Designing a minibinder against Hfq

The target is the bacterial RNA-binding protein Hfq.

Target sequence: MSKVNIQDVFLNAVRKDKIPITIYTMNGVKIMGNVISFDTFTVMLNTNVGQQLIFKHAVSTIIPSKNVSLMIEDDPKVKPASDNGQESK

Starting binder: SPYNYKPLSEEELDKRQMKAGRRAGKLGIKQMPIIVKQGDDWFVYMNVEYKKDGKIVSELRKYKFEGENAKNNAMQFALYALERRVEKKEKENQ

The predicted pose of the binder on its target:
Amino acid sequence: MSKVNIQDVFLNAVRKDKIPITIYTMNGVKIMGNVISFDTFTVMLNTNVGQQLIFKHAVSTIIPSKNVSLMIEDDPKVKPASDNGQESK
Amino acid sequence: SPYNYKPLSEEELDKRQMKAGRRAGKLGIKQMPIIVKQGDDWFVYMNVEYKKDGKIVSELRKYKFEGENAKNNAMQFALYALERRVEKKEKENQ
């Protein structure tokens, strides 16, 4: 029933392996920390100022500090970057 | 491939990412690209929406970045993707 969500696979990997991440938010904030837990709507992050709950819809980009092993059997095929750049003049 | 960008400092990337995030948030744009290192290469996963047969389709795509500046290029790729969505939405609202 539930589709595999790459974002949740990523969050679980960094939680399990205790890999610090950087989260950029939709209100222009940069937050660094370790994932304590997450659910469908939220991520609980342990940061240098304490625990912070972040709504997933308020996240713009997530970047890990270290190598992350994503074990995905249905991994999509690599696309050329120009596909994403569509705009032509 | 044309995605070998001129390297930017971490400080410049942070500033631009935070600005793009604020603009996207005001417009209700949702995006959560995942940037990861696997082996010696960097990858960006993101959901891309496009129109197919009159329907909006969301597809998970993966982009590979190689070489000395792979991390920087991946971060810029994700940043530019967000900026372009913001710019397109802003023009639609004019």
């Amino acid at each position: 029933m539930s589709k595999v969500n790459i974002q949740d696979v990523f969050l679980n990997a960094v939680r399990k392996d205790k890999i610090p991440i950087t989260i950029y938010t939709m209100n222009g904030v940069k937050i660094m920390g370790n994932v304590i837990s997450f659910d469908t709507f939220t991520v609980m992050l342990n940061t240098n100022v304490g625990q912070q709950l972040i709504f997933k819809h308020a996240v713009s980009t997530i970047i890990p500090s270290k190598n992350v092993s994503l074990m995905i059997e249905d991994d999509p095929k690599v696309k050329p970057a120009s596909d994403n750049g569509q705009e032509s003049k | 491939s044309p995605y070998n960008y001129k390297p930017l400092s971490e400080e410049e990337l942070d500033k631009r990412q935070m600005k793009a995030g604020r603009r996207a948030g005001k417009l209700g744009i949702k995006q959560m690209p995942i940037i990861v290192k696997q082996g010696d290469d960097w990858f960006v996963y993101m959901n891309v929406e496009y129109k197919k047969d009159g329907k909006i389709v969301s597809e998970l795509r993966k982009y590979k970045f190689e070489g000395e500046n792979a991390k920087n290029n991946a971060m810029q790729f994700a940043l530019y993707a967000l900026e372009r969505r913001v710019e397109k939405k802003e023009k639609e609202n004019q």

Every structure and every effect on binding described here is a computational prediction, not a measurement.

In silico, the Q17Y/Y45F/L82W mutant has higher affinity than the starting binder and becomes the current lead. In the binder's first helix, Tyr17 lies against Hfq's Tyr24 and Thr61, giving up the glutamine's hydrogen bond to Thr61. On the second strand, Phe45 loses a hydrogen bond to Hfq's Asp75 but keeps the target's nonpolar Ile6, Leu70, Ile72 and Pro76 as neighbours. Trp82, in the second helix, makes no lasting contact. Packing may outweigh the lost bonds, though no single edit can take the credit.

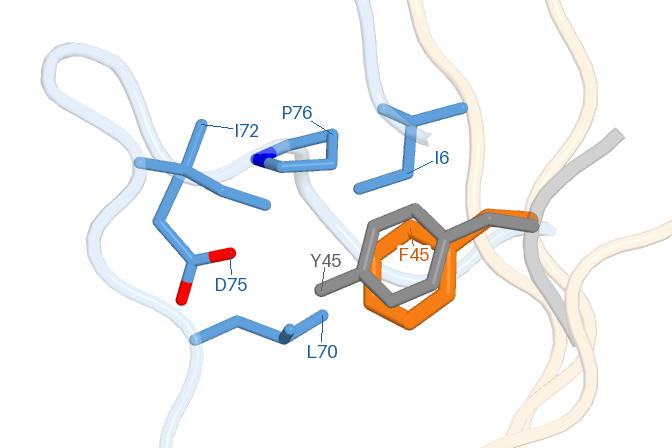
Y45F beside Hfq's Ile6, Leu70, Ile72, Asp75 and Pro76, with the old side chain gray, the new one orange and target residues blue. Dashes in these pictures mark polar contacts in a single prediction; the description keeps to bonds found in a majority of the models.

Modelling suggests that D14V/K37V costs the binder much of its affinity. In the current lead, Asp14 hydrogen-bonds to Hfq's Tyr24 and forms a salt bridge with its Lys30, and valine can do neither. Binder Lys37 rests against the target's Lys66 and Asn67. The mutant cannot be placed reliably, so either loss could be responsible.

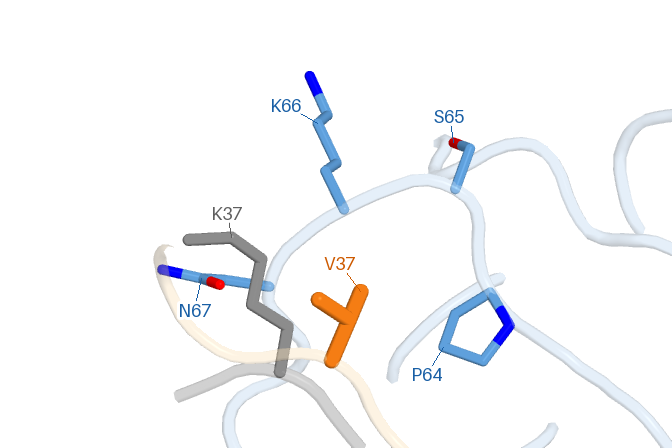
K37V near Hfq's Pro64, Ser65, Lys66 and Asn67.

With M18F/V36E/F45P, predicted binding weakens sharply, and no dependable complex emerges. Binder Val36 normally sits among Hfq's Phe10, Val68 and Leu70, a poor setting for a charge. Proline at 45 removes an aromatic ring and probably distorts the strand, while Phe18 adds bulk near the target's Tyr24 and Gly28.

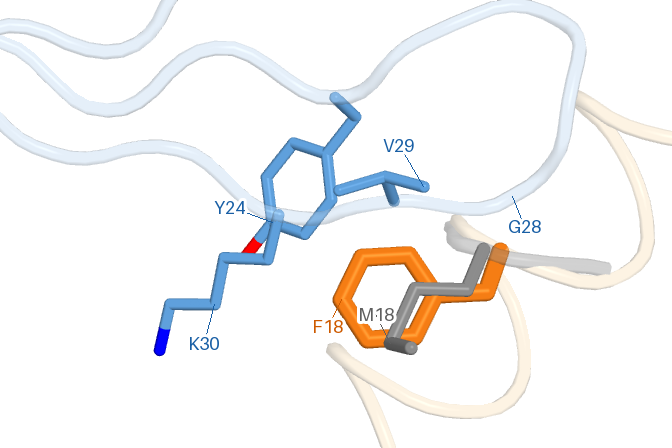
M18F laid onto the current lead's pose, near Hfq's Tyr24, Gly28 and Lys30.

The computed affinity of I34A/F43V/F77M falls far below the current lead's. On the binder's first strand, Ile34 reaches Hfq's Ile6 and Gln7, whereas alanine reaches only Ile6. The other edits forfeit a glancing contact with the target's Val78 and packing against its Ala81. The binder shifts, plausibly because several hydrophobic supports shrink together.

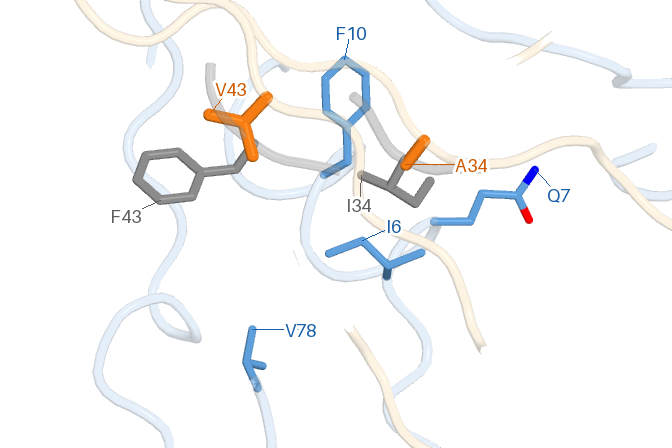
I34A and F43V with Hfq's Ile6, Gln7, Phe10 and Val78.

Upon M18Q/Q38E, the modelled binder loses affinity. Gln18 keeps the methionine's neighbours and even adds a hydrogen bond to the backbone of Hfq's Gly28. Glu38, however, brings a negative charge near the target's Glu73, and binder Lys62 loses its salt bridge to Hfq's Asp75. These electrostatic costs may exceed the value of the new bond.

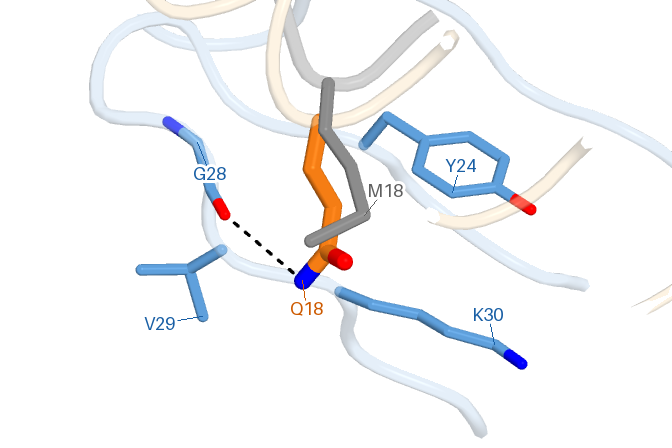
M18Q beside Hfq's Tyr24, Gly28 and Lys30.

With G21R/Q38H/K71I, binding is expected to weaken greatly. Binder Gly21 lies close to Hfq's Thr25, Met26 and Ser60, where arginine may not fit. The other edits alter a hydrogen-bond partner of the target's Val68 backbone and a faint contact with its Ile63. Without a trustworthy structure of the mutant complex, crowding remains a guess.

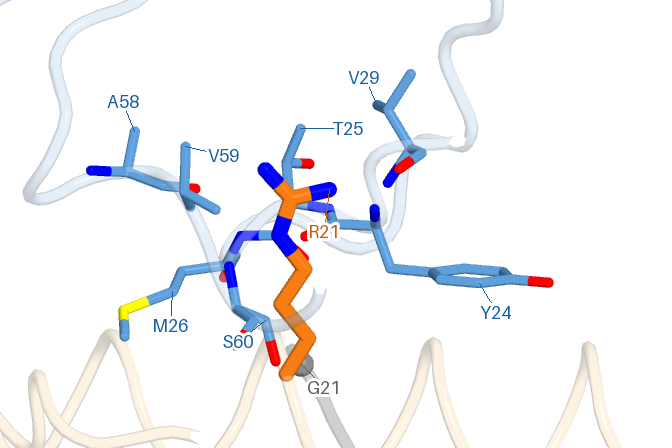
G21R laid onto the current lead's pose, near Hfq's Thr25, Met26 and Ser60.

In silico, the G21H/K62E/F77Y mutant's affinity declines steeply, and its placement is uncertain. On the binder's third strand, Lys62 pairs with Hfq's Asp75, so glutamate would likely turn attraction into repulsion. Position 21 again receives a large side chain, and position 77 gains a hydroxyl near the target's Ala81.

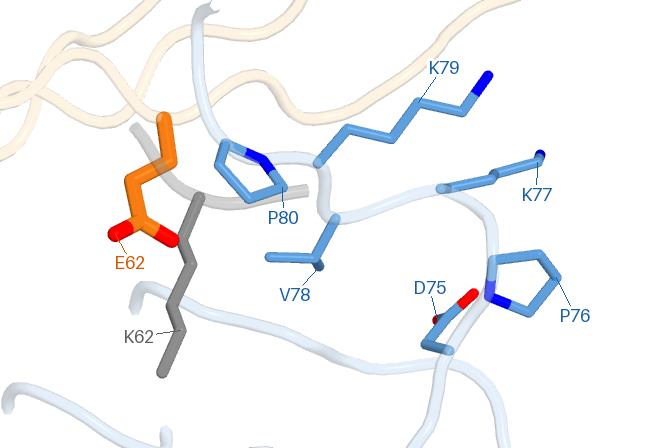
K62E beside Hfq's Asp75, Pro76, Val78 and Lys79.

Modelling indicates a large loss of affinity upon D14Y/P33F/R84Q. Replacing binder Asp14 again removes the charge that pairs with Hfq's Lys30. Binder Pro33 only grazes the target's Thr61, and Arg84 has no stable partner on Hfq. That makes the aspartate a natural suspect, although no convincing complex is available to confirm it.

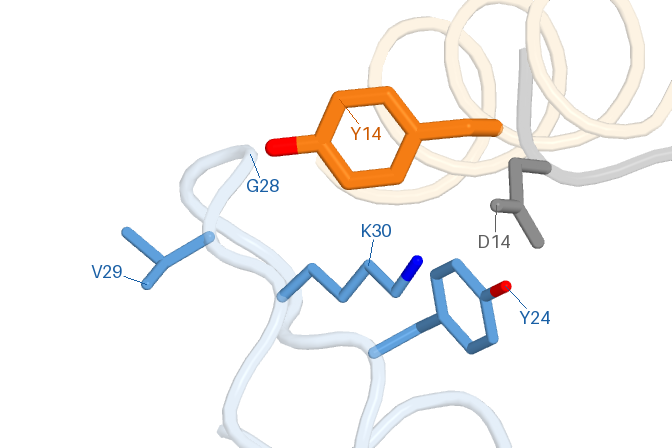
D14Y near Hfq's Tyr24 and Lys30.

With Q31N/R61Q/Y80I, predicted binding holds steady, and the edits are not kept. Gln61 still lies against Hfq's Lys79 without the arginine's like charge, but binder contacts with the target's Pro80 and Ala81 disappear, so the effects may cancel. Binder positions 31 and 80 have no consistent contact before or after.

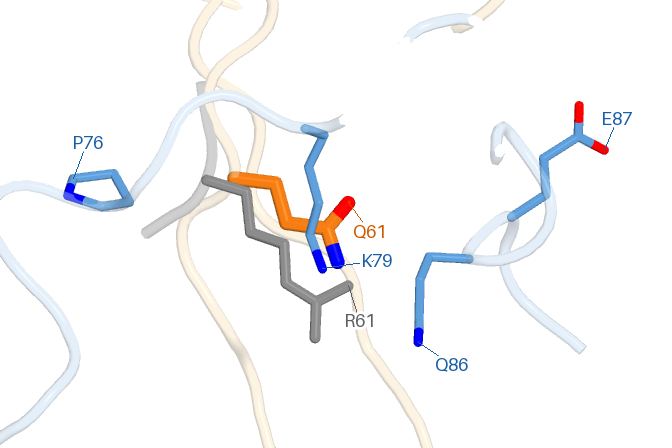
R61Q with Hfq's Pro76, Lys79, Gln86 and Glu87.

The computed affinity of A24G/K30R declines relative to the current lead. Both binder positions just brush Hfq's Met26, before and after, so contacts do not explain the result. Glycine may destabilize the first helix.

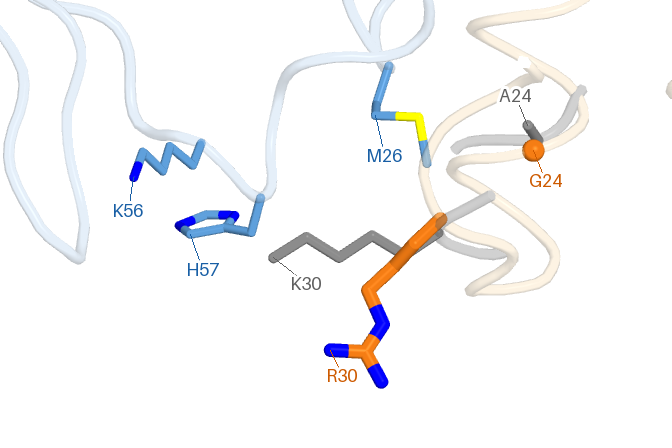
K30R and A24G near Hfq's Met26, Lys56 and His57.

Upon Y3R/M18Y/F45L, the modelled binder loses a great deal of affinity and has no well-defined position. Leucine may cover Hfq's Ile6, Leu70, Ile72 and Pro76 less fully than phenylalanine, and a rigid ring at 18 may fit poorly beside the target's Gly28. The replaced Tyr3, in a binder loop, makes only marginal contact.

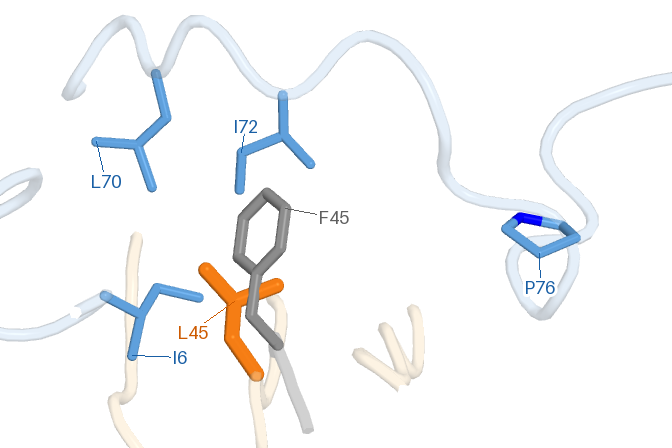
F45L among Hfq's Ile6, Leu70, Ile72 and Pro76.

With A81Y/W82Y/R84T, predicted binding weakens. None of these positions in the binder's second helix holds Hfq steadily in the current lead. Tyr82 gains a hydrogen bond to the target's Ser60, but binder Tyr63 and Phe77 let go of Hfq's Pro80 and Ala81, perhaps because the helix repacks.

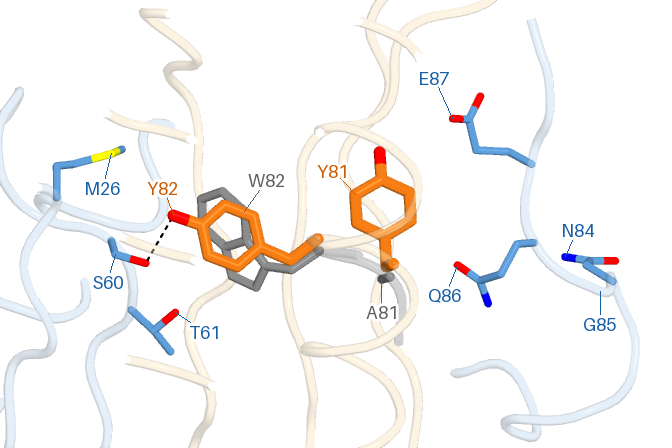
W82Y and A81Y with Hfq's Met26, Ser60, Thr61 and Asn84.

In silico, K30I/I35V has lower affinity than the current lead. Binder residue 30 still skims Hfq's Met26, residue 35 still meets its Ile63, and Pro33 even gains a backbone hydrogen bond to the target's Thr61. The contacts offer no clear cause, though the shorter valine may pack less snugly.

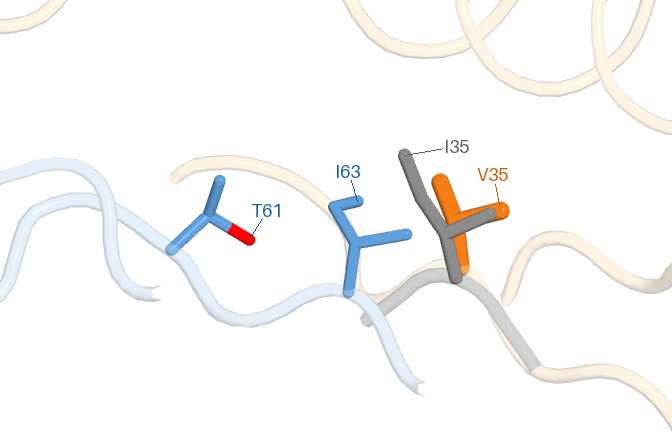
I35V beside Hfq's Thr61 and Ile63.

Modelling suggests a heavy loss of affinity upon K37F/F45L/L60I. Phe37 preserves the lysine's contacts, but Leu45 keeps only Hfq's Ile6, losing Leu70, Ile72 and Pro76. The binder moves, and Ile60 forms backbone hydrogen bonds with the target's Lys77 and Lys79. These apparently cannot make up for the lost hydrophobic packing.

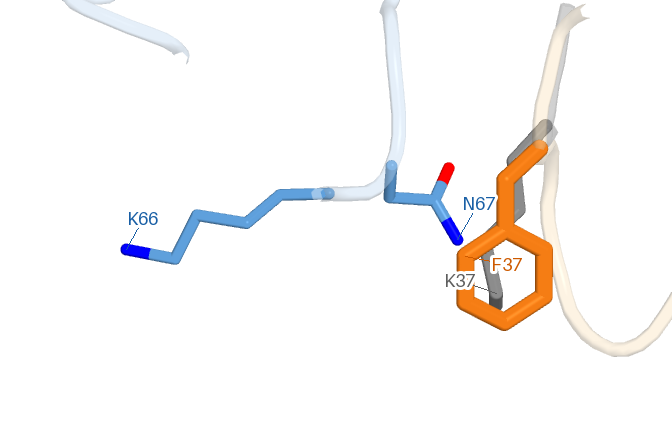
K37F beside Hfq's Lys66 and Asn67.

With E10I/M18T, computed binding becomes much weaker, leaving no reliable complex. Binder Glu10 only just reaches Hfq's Lys30, while Met18 lies on the target's Tyr24 and Gly28. Threonine may be too short to do likewise, and both new residues are beta-branched, which could strain the helix.

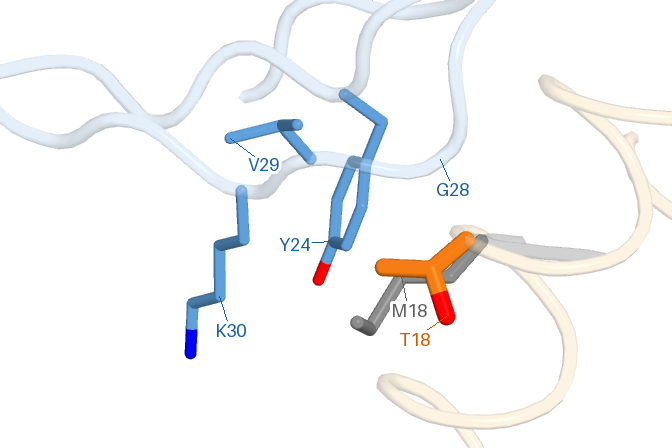
M18T near Hfq's Tyr24, Gly28 and Lys30.

The predicted affinity of K37Y/F65Y drops far below the current lead's. Tyr37 retains the lysine's contacts, but neighbouring Val36 loses Hfq's Val68. Binder Tyr65 now scarcely reaches the target's Ala81, and Phe77 loses it entirely. These modest changes only partly explain so large a drop.

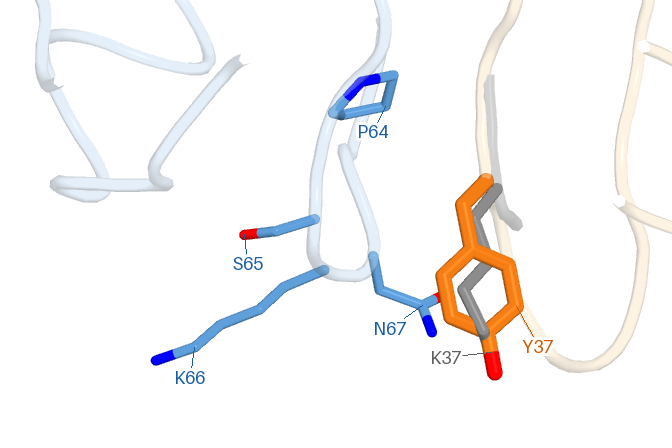
K37Y near Hfq's Pro64, Ser65, Lys66 and Asn67.

Upon P33I/W82T, the modelled binder gains greatly in affinity, and this mutant becomes the current lead. Where proline merely grazed Hfq's Thr61, Ile33 packs against it and forms backbone hydrogen bonds with the target's Ser60 and Ile62. Proline lacks an amide hydrogen, so replacing it probably lets the two strands pair more fully. The small Thr82 lightly touches Hfq's Ser60 and Thr61 and may leave room for binder Gln31, which now hydrogen-bonds to that serine and meets the target's Met26. Some packing is lost, including binder Met18 against Hfq's Tyr24, and neither edit is tested alone.

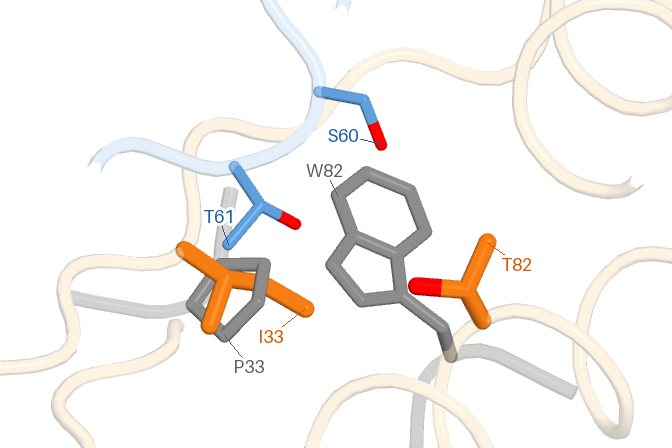
P33I and W82T beside Hfq's Ser60 and Thr61.

This mutant is the best design overall. It carries Q17Y/P33I/Y45F/L82T relative to the start and is predicted to bind far better, with a confidently modelled interface.

Final binder: SPYNYKPLSEEELDKRYMKAGRRAGKLGIKQMIIIVKQGDDWFVFMNVEYKKDGKIVSELRKYKFEGENAKNNAMQFALYATERRVEKKEKENQ

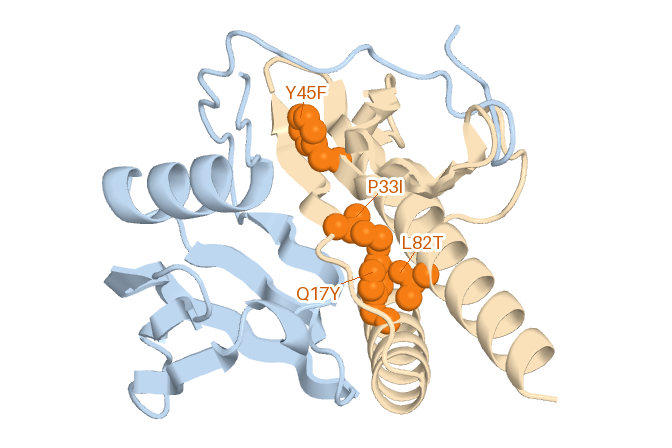
The final complex, with Hfq pale blue, the binder pale orange and side chains that differ from the start as orange spheres.

The predictions favor a binder whose first strand pairs with Hfq's Ser60 to Ile62, with a free backbone amide at position 33 and hydrophobic side chains, here Ile33, Ile34, Ile35 and Val36, along it. They also favor an aromatic ring at binder position 45 against the target's Ile6 and Leu70, tyrosine at 17 against its Tyr24 and Thr61, and methionine at 18 over its Gly28. Charges are best matched, with binder Asp14 facing Hfq's Lys30 and binder Lys62 facing Hfq's Asp75. Lysine at 37 and a small residue at 82 complete the best design.

Because the edits always come in groups, advice on any one position is an inference. With that caution, the predictions argue against bulk at binder position 21, acidic residues at 36, 38 or 62, smaller side chains at 34, 35 or 45, and trading established packing for an isolated hydrogen bond.